Interviewer: The target is an aminomethyltransferase folate-binding domain-containing protein from Sphingobacteriaceae.

Target sequence: MRKCLYMICPTDQLESAINARFEGHNYFYTTLGNTLILDKNTVGQIVALLDKNSIREITFILSEDNCIVLDALKNQHFLTINGLNGPYAHLQKHKKHVLSSWDAEHQHTLILSHHLNQKIKELKAGLQGLLTTPPLINGKLFSVHTKDFRPIHSDLVCMYSGNLS

Starting minibinder: KIRVETKPKSEGSFPTKPSAKYVIGVLIERDGNKVKMTANYNDGTTEEIEIEIEDDKEFEETIDFGKNIVLYFEREALNQ

Computed backbone of the complex, before any changes:
Amino acid sequence: MRKCLYMICPTDQLESAINARFEGHNYFYTTLGNTLILDKNTVGQIVALLDKNSIREITFILSEDNCIVLDALKNQHFLTINGLNGPYAHLQKHKKHVLSSWDAEHQHTLILSHHLNQKIKELKAGLQGLLTTPPLINGKLFSVHTKDFRPIHSDLVCMYSGNLS
Amino acid sequence: KIRVETKPKSEGSFPTKPSAKYVIGVLIERDGNKVKMTANYNDGTTEEIEIEIEDDKEFEETIDFGKNIVLYFEREALNQ
Repeated sequence: MRKCLYMICPTDQLESAINARFEGHNYFYTTLGNTLILDKNTVGQIVALLDKNSIREITFILSEDNCIVLDALKNQHFLTINGLNGPYAHLQKHKKHVLSSWDAEHQHTLILSHHLNQKIKELKAGLQGLLTTPPLINGKLFSVHTKDFRPIHSDLVCMYSGNLS
Repeated sequence: KIRVETKPKSEGSFPTKPSAKYVIGVLIERDGNKVKMTANYNDGTTEEIEIEIEDDKEFEETIDFGKNIVLYFEREALNQ
């Protein structure tokens, strides 16, 4: 049986869509806007979960219309919610780097892809050396319109789209 | 239909009082008819609740409860 840990945002309400599309035993870790914070307790909890259940895959998923990320990029109404100040600044910084290279539609998916790639790097670093078999860690975007999941742009593509200009 | 603990108990399951700590994530695990939710706080502490469900519809409602835990604490903090 396939077992996967999904890193998702509670405002996206993706759990049922994930359970319908991806067969197996699915586990969920929810954070606002996928703003993963990896203190020692959280890392220990993830390691224990992966070991106990033999989970070999972790997938970050974010809706293309995620309301936390959209707020970070536009009106910043949620800026006063604890824990969002740092992520909001990072998303604005990435937005500025991407805008010079791509049209608006591609800019949005690149911003979201970069956000998830940062969290994937942070999780990989946090788990380094703690597991005999490191999990595969990947990311997807969800479209509310098509009800489909698609892979994020790779970290290399995100770096070239923003940094080479 | 009886859904034991499908809705949050106010002060009994998770902190409901304003404090210097807030939820940074919630882990959701299902084992048959039992759902365990573990809230992680920014100060390194955790709290967990186990809920018995009858079907997948109640599981989706339990997930909605978990996300409201995060939003509930943030609203309470803002009211201080």

Designer: All structures and binding outcomes here are computed predictions, not measurements.

Interviewer: What happens to binding when the binder carries Glu74→Arg?

Designer: Predicted binding stays level. Glu74, in a binder loop, rests against the target's Ile81, while arginine finds no steady partner and the pose shifts. That contact seems dispensable, and the starting design stays.

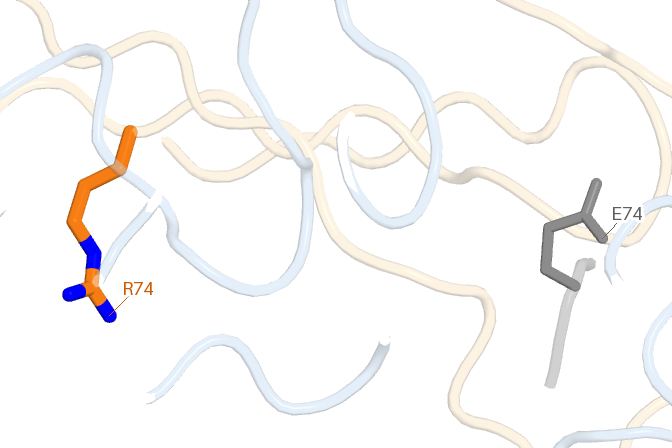
Glu74→Arg, with the old binder overlaid on the new pose; close-ups show the old side chain in gray, the new in orange and any target residues in blue. In every panel, a dashed line is a polar contact in that particular model; a bond that most other predictions lack is treated as absent in the text.

Interviewer: Does Ala77→Arg compromise binding relative to the starting design?

Designer: No, it is predicted to match it, and is not kept. The pose shifts, but neither side chain at this loop position holds a contact with the target.

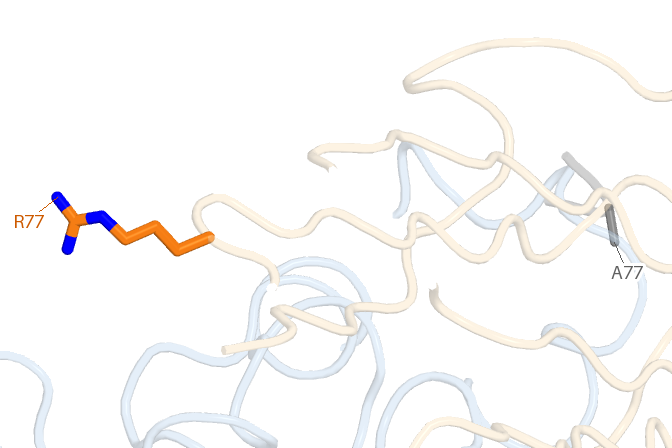
Ala77→Arg, with the old binder overlaid on the new pose.

Interviewer: How does Glu74→His change binding?

Designer: It leaves predicted binding as is. Like arginine, histidine gives up the target's Ile81. In the shifted pose, binder Ile2 meets target Glu15, and binder Val4 and Leu71 meet target Pro10, without net benefit.

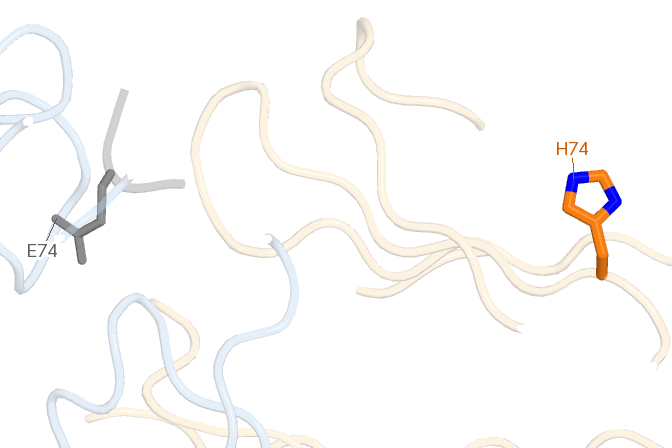
Glu74→His, with the old binder overlaid on the new pose.

Interviewer: Does Leu27→Phe make the binder bind better?

Designer: No, modelled binding stays about the same. Leu27, on the binder's second strand, lies against the target's Tyr29, Gln45 and Leu49. Phenylalanine keeps these and adds Ile46, but binder Asn40 trades hydrogen bonds to target Tyr29 and Asn41 for one to Thr42. The gains and losses may cancel.

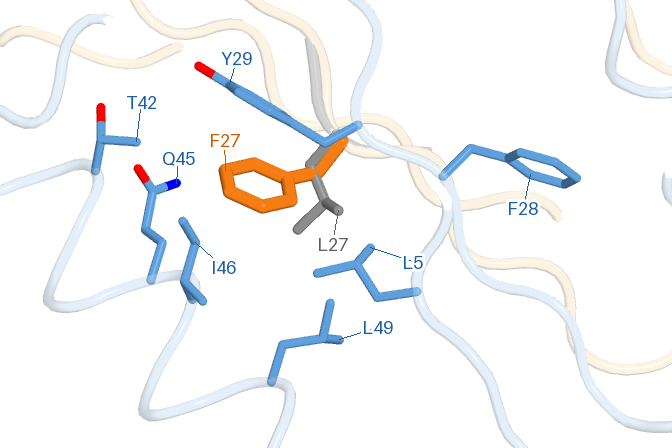
Leu27→Phe among target residues including Tyr29, Gln45, Ile46 and Leu49.

Interviewer: Does the Ala77→Gly variant still hold onto the target as well?

Designer: Yes, just as well in the prediction. Loop position 77 still has no steady partner. Binder Asn68 and Ile69 gain contact with target Ile81, to no evident advantage.

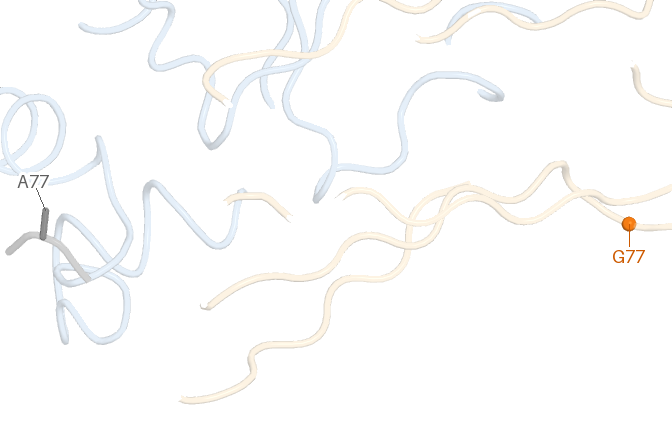
Ala77→Gly, with the old binder overlaid on the new pose.

Interviewer: Suppose I order Glu60→Met. Does it bind better or worse than the starting design?

Designer: Far worse, by the prediction. Glu60, on the binder's helix, only grazes the target's Ser16. The methionine variant cannot be placed reliably on the target, so there are no new contacts to explain the drop.

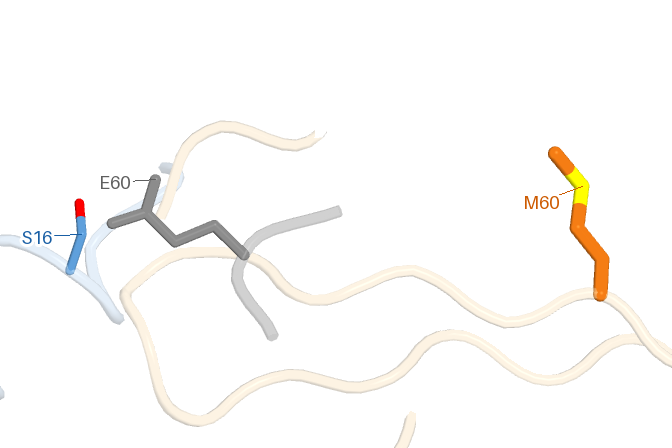
Glu60→Met beside target Ser16, with the variant overlaid on the earlier design's pose.

Interviewer: What happens to binding with Tyr22→Asn?

Designer: It is predicted to deteriorate. Tyr22, in a binder loop, lies against the target's loop residues Asn82 and Gly83. Asparagine reaches only Asn82, and the pose shifts. The broad ring probably covers this surface better than a short amide can.

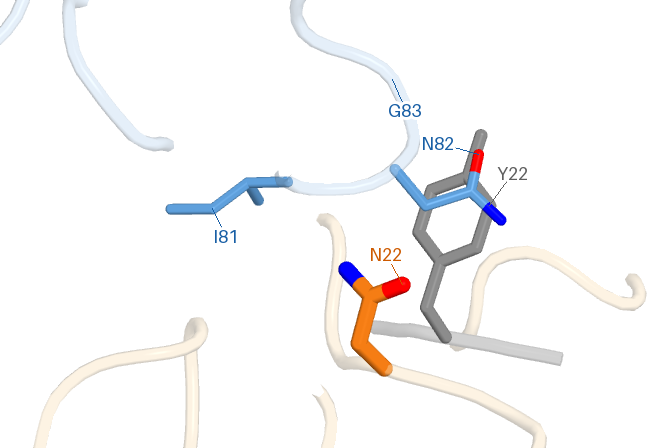
Tyr22→Asn beside target Ile81, Asn82 and Gly83.

Interviewer: Does Arg30→Asn compromise binding?

Designer: No, its computed binding matches the starting design, which is still the best design so far. This second-strand position hydrogen-bonds to the target's His25 through its backbone, as asparagine also does, so the side chain seems to matter little.

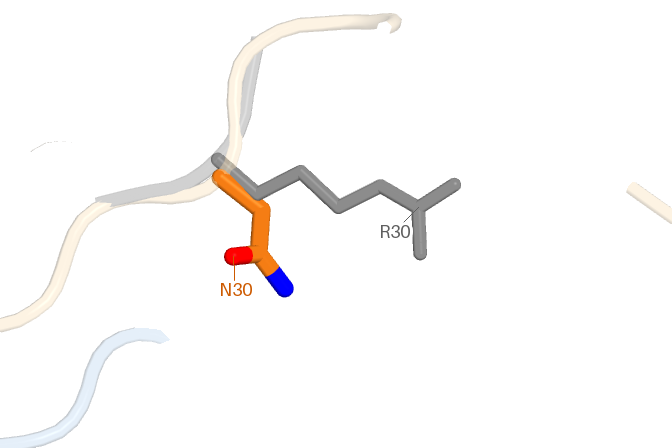
Close-up of Arg30→Asn on the binder.

Interviewer: How does Glu60→Gln change binding?

Designer: It boosts predicted binding, and this becomes the best design so far. Where glutamate only brushes target Ser16, glutamine nestles against Gln13 and Ser16, hydrogen-bonds to the backbone of Glu15 and Ser16, and also bonds to Glu15's side chain. As the pose shifts, binder Lys67 gains a salt bridge to target Glu15 and a hydrogen bond to target Pro10's backbone.

The amide probably helps by removing a negative charge near Glu15 while supplying a hydrogen-bond donor. Methionine also removes the charge, but cannot donate such bonds.

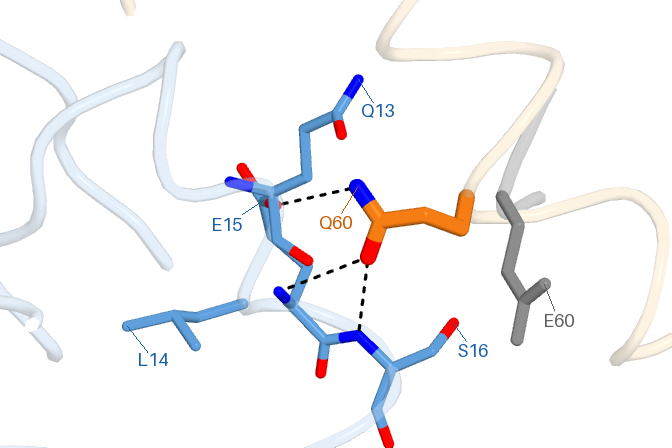
Glu60→Gln beside target Gln13, Leu14, Glu15 and Ser16.

Interviewer: With Gln60 carried forward, does Val26→Thr improve binding?

Designer: No, it is expected to bind far worse. Val26, on the second strand, pairs its backbone with the target's Thr30. The threonine variant adopts a different pose, where residue 26 merely skims target Ile81. The two side chains are similar in shape, so the added polarity may be what unsettles the pairing.

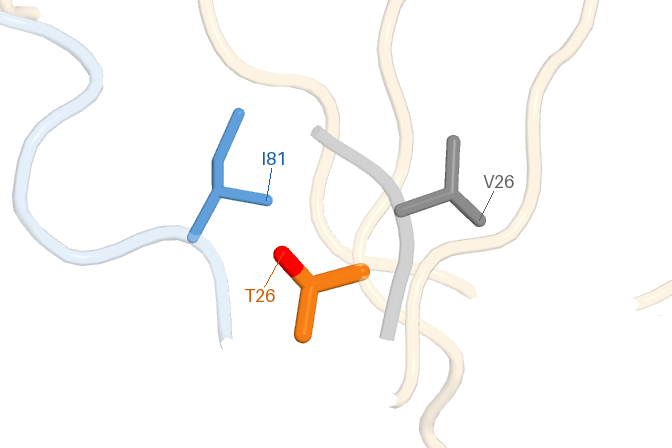
Val26→Thr near target Ile81, with the old binder overlaid on the new pose.

Interviewer: Does the Leu27→Trp variant hold on as well as before?

Designer: No, it is predicted to hold on less well. Tryptophan keeps leucine's partners, adds the target's Leu5 and Ile46, and hydrogen-bonds to Gln45. But binder Ile28 loses its packing against target Phe28, as does binder Glu29 against target Tyr27 and Leu49. The site seems to accommodate phenylalanine, while the larger ring displaces its strand neighbours.

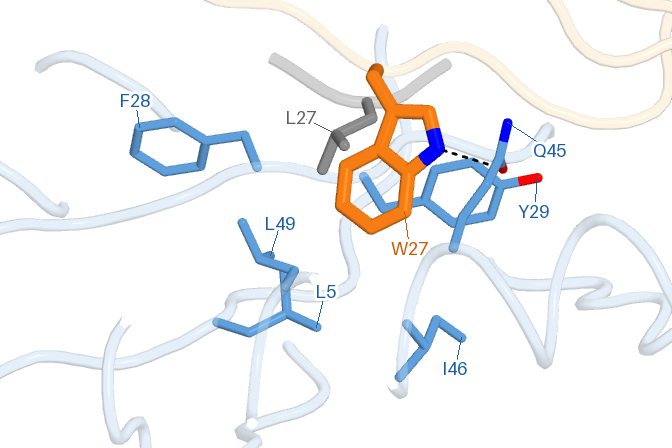
Leu27→Trp among target Leu5, Phe28, Tyr29, Gln45, Ile46 and Leu49.

Interviewer: Is Val26→Tyr better or worse than the best design so far?

Designer: Worse; predicted binding drops sharply. Valine's backbone bonding to target Thr30 gives way to a complex too uncertain to interpret. Together with the threonine result, this suggests the position needs a compact, nonpolar side chain.

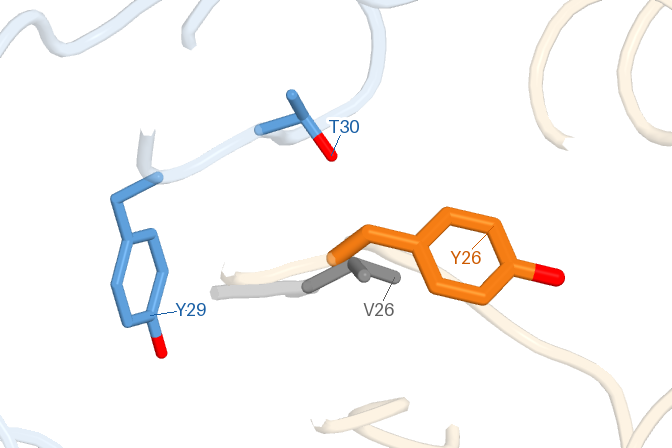
Val26→Tyr beside target Tyr29 and Thr30.

Interviewer: What happens when the binder carries Arg3→Ile?

Designer: Binding is expected to stay level. Arg3, on the first strand, scarcely reaches the target's Cys67, and isoleucine has no lasting contact, so there seems little to lose.

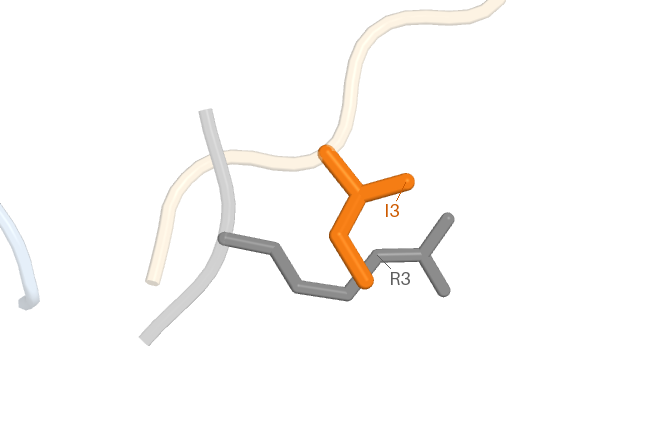
Close-up of Arg3→Ile on the binder.

Interviewer: Does Phe59→Asn compromise binding?

Designer: Yes, the prediction says it does. Phe59, on the helix, presses against the target's Glu15 and Phe28, whereas asparagine only grazes Ser16. The pose shifts, and binder Gln60, Ile63 and Lys67 lose contacts too, suggesting that the ring helps seat the helix.

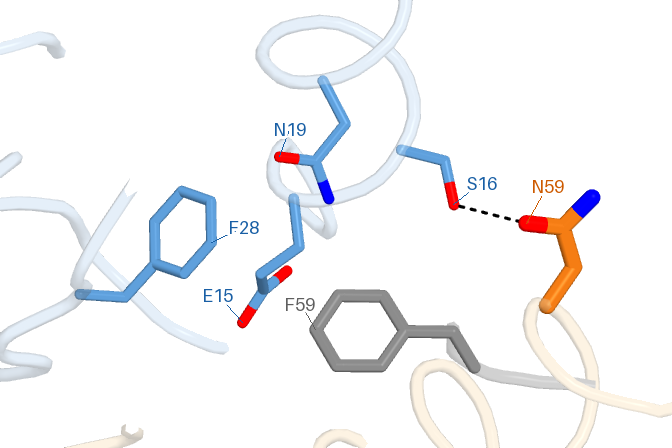
Phe59→Asn beside target Glu15, Ser16, Asn19 and Phe28.

Interviewer: How does Ile63→His change binding?

Designer: It erodes modelled binding. Ile63, a helical turn further along, leans on the target's Glu15, while histidine finds no steady partner. Binder Lys67 loses its salt bridge, and binder Phe59 leaves target Phe28. A branched hydrocarbon probably fits here better than a polar ring.

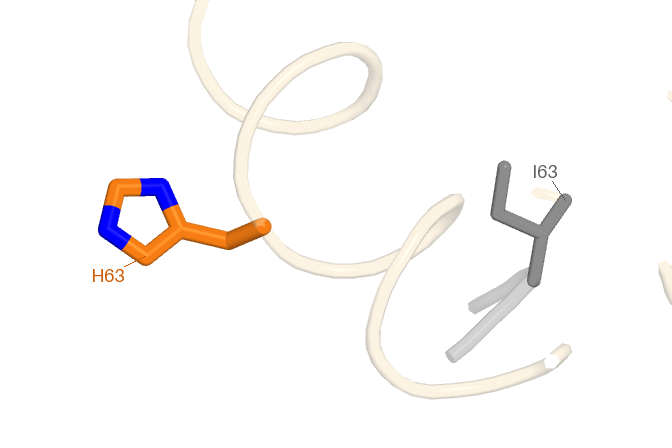
Ile63→His, with the old binder overlaid on the new pose.

Interviewer: Does Gly44→Ala make it bind better?

Designer: No, predicted binding stays about the same, and the mutation is not kept. Gly44, on the fourth strand, lightly touches the target's Asp39 and Asn41, and alanine brushes only Asn41. This edge of the interface seems to tolerate a methyl group.

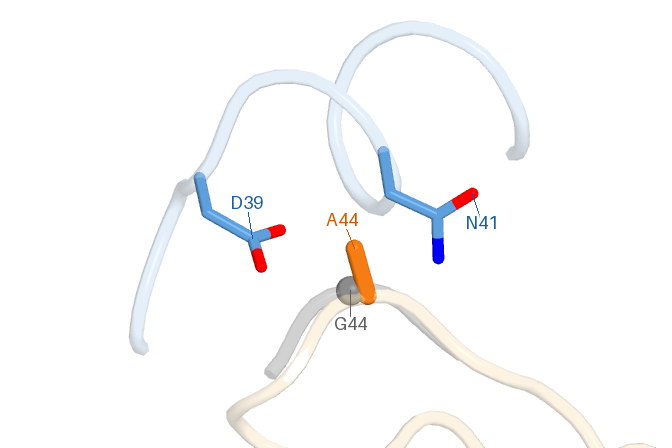
Gly44→Ala beside target Asp39 and Asn41.

Interviewer: With Gln60 present, does the Glu74→Arg variant still hold on as well?

Designer: Yes, and even better in the prediction, making it the best design so far. Neither residue at position 74 has a steady target contact in this background. Elsewhere, binder Asn68 gains packing and a hydrogen bond at target Pro10, and binder Tyr72 settles against target Thr30, though binder Phe59 leaves target Phe28.

The effect appears indirect, and the contacts do not show how arginine causes it. The same mutation is neutral in the first step, so its benefit seems to depend on Gln60.

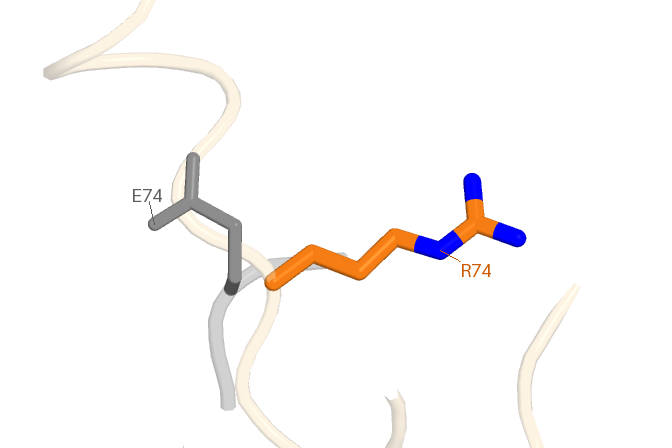
Close-up of Glu74→Arg on the binder.

Interviewer: If I order Lys67→Arg on top of those two mutations, is binding better or worse?

Designer: Much worse, as computed. Arginine at this helix position keeps the salt bridge to target Glu15 and touches Pro10 and Gln13, but loses lysine's hydrogen bond to Pro10's backbone. The pose shifts, and binder Ile28, Phe59 and Gln60 lose packing contacts. The charge is unchanged, so arginine's bulkier tip is the likely problem. Lysine stays.

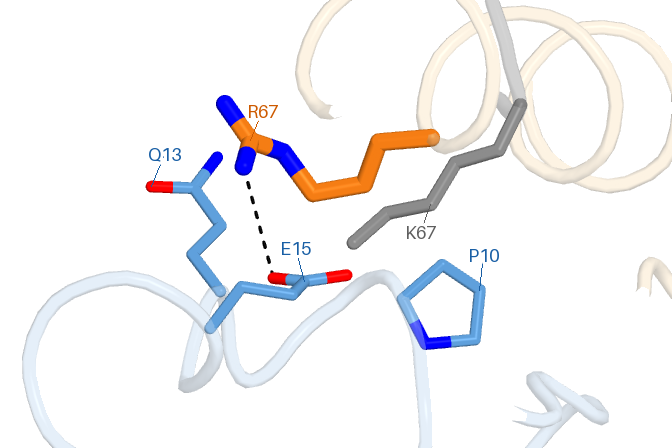
Lys67→Arg beside target Pro10, Gln13 and Glu15.

Interviewer: Which design is best overall?

Designer: The one with Glu60→Gln + Glu74→Arg. It is predicted to bind far better than the start, with a confidently modelled interface.

Final sequence: KIRVETKPKSEGSFPTKPSAKYVIGVLIERDGNKVKMTANYNDGTTEEIEIEIEDDKEFQETIDFGKNIVLYFRREALNQ

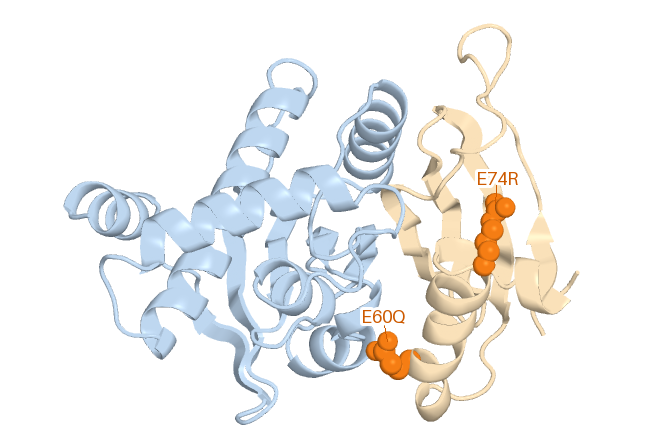
The final complex, with the target in pale blue, the binder in pale orange and the side chains of Glu60→Gln + Glu74→Arg as orange spheres.

Interviewer: What does this target want from a binder?

Designer: The predictions favor a strand and a helix working together. The binder's second strand pairs its backbone with the target's Phe28 and Thr30, and does best with compact, nonpolar valine at 26 and leucine or phenylalanine at 27. Nearby, the ring of binder Tyr22 covers target Asn82 and Gly83.

Facing the target's Pro10 to Ser16, the favored helix has hydrophobic Phe59 and Ile63, a neutral hydrogen-bonding amide at Gln60, and lysine at 67. Binder Arg74 appears to help once Gln60 is present, while the mutations tried at 3, 30, 44 and 77 make little difference.

The predictions argue against threonine or tyrosine at 26, tryptophan at 27, asparagine in place of the rings at 22 and 59, methionine at 60, histidine at 63 and arginine at 67.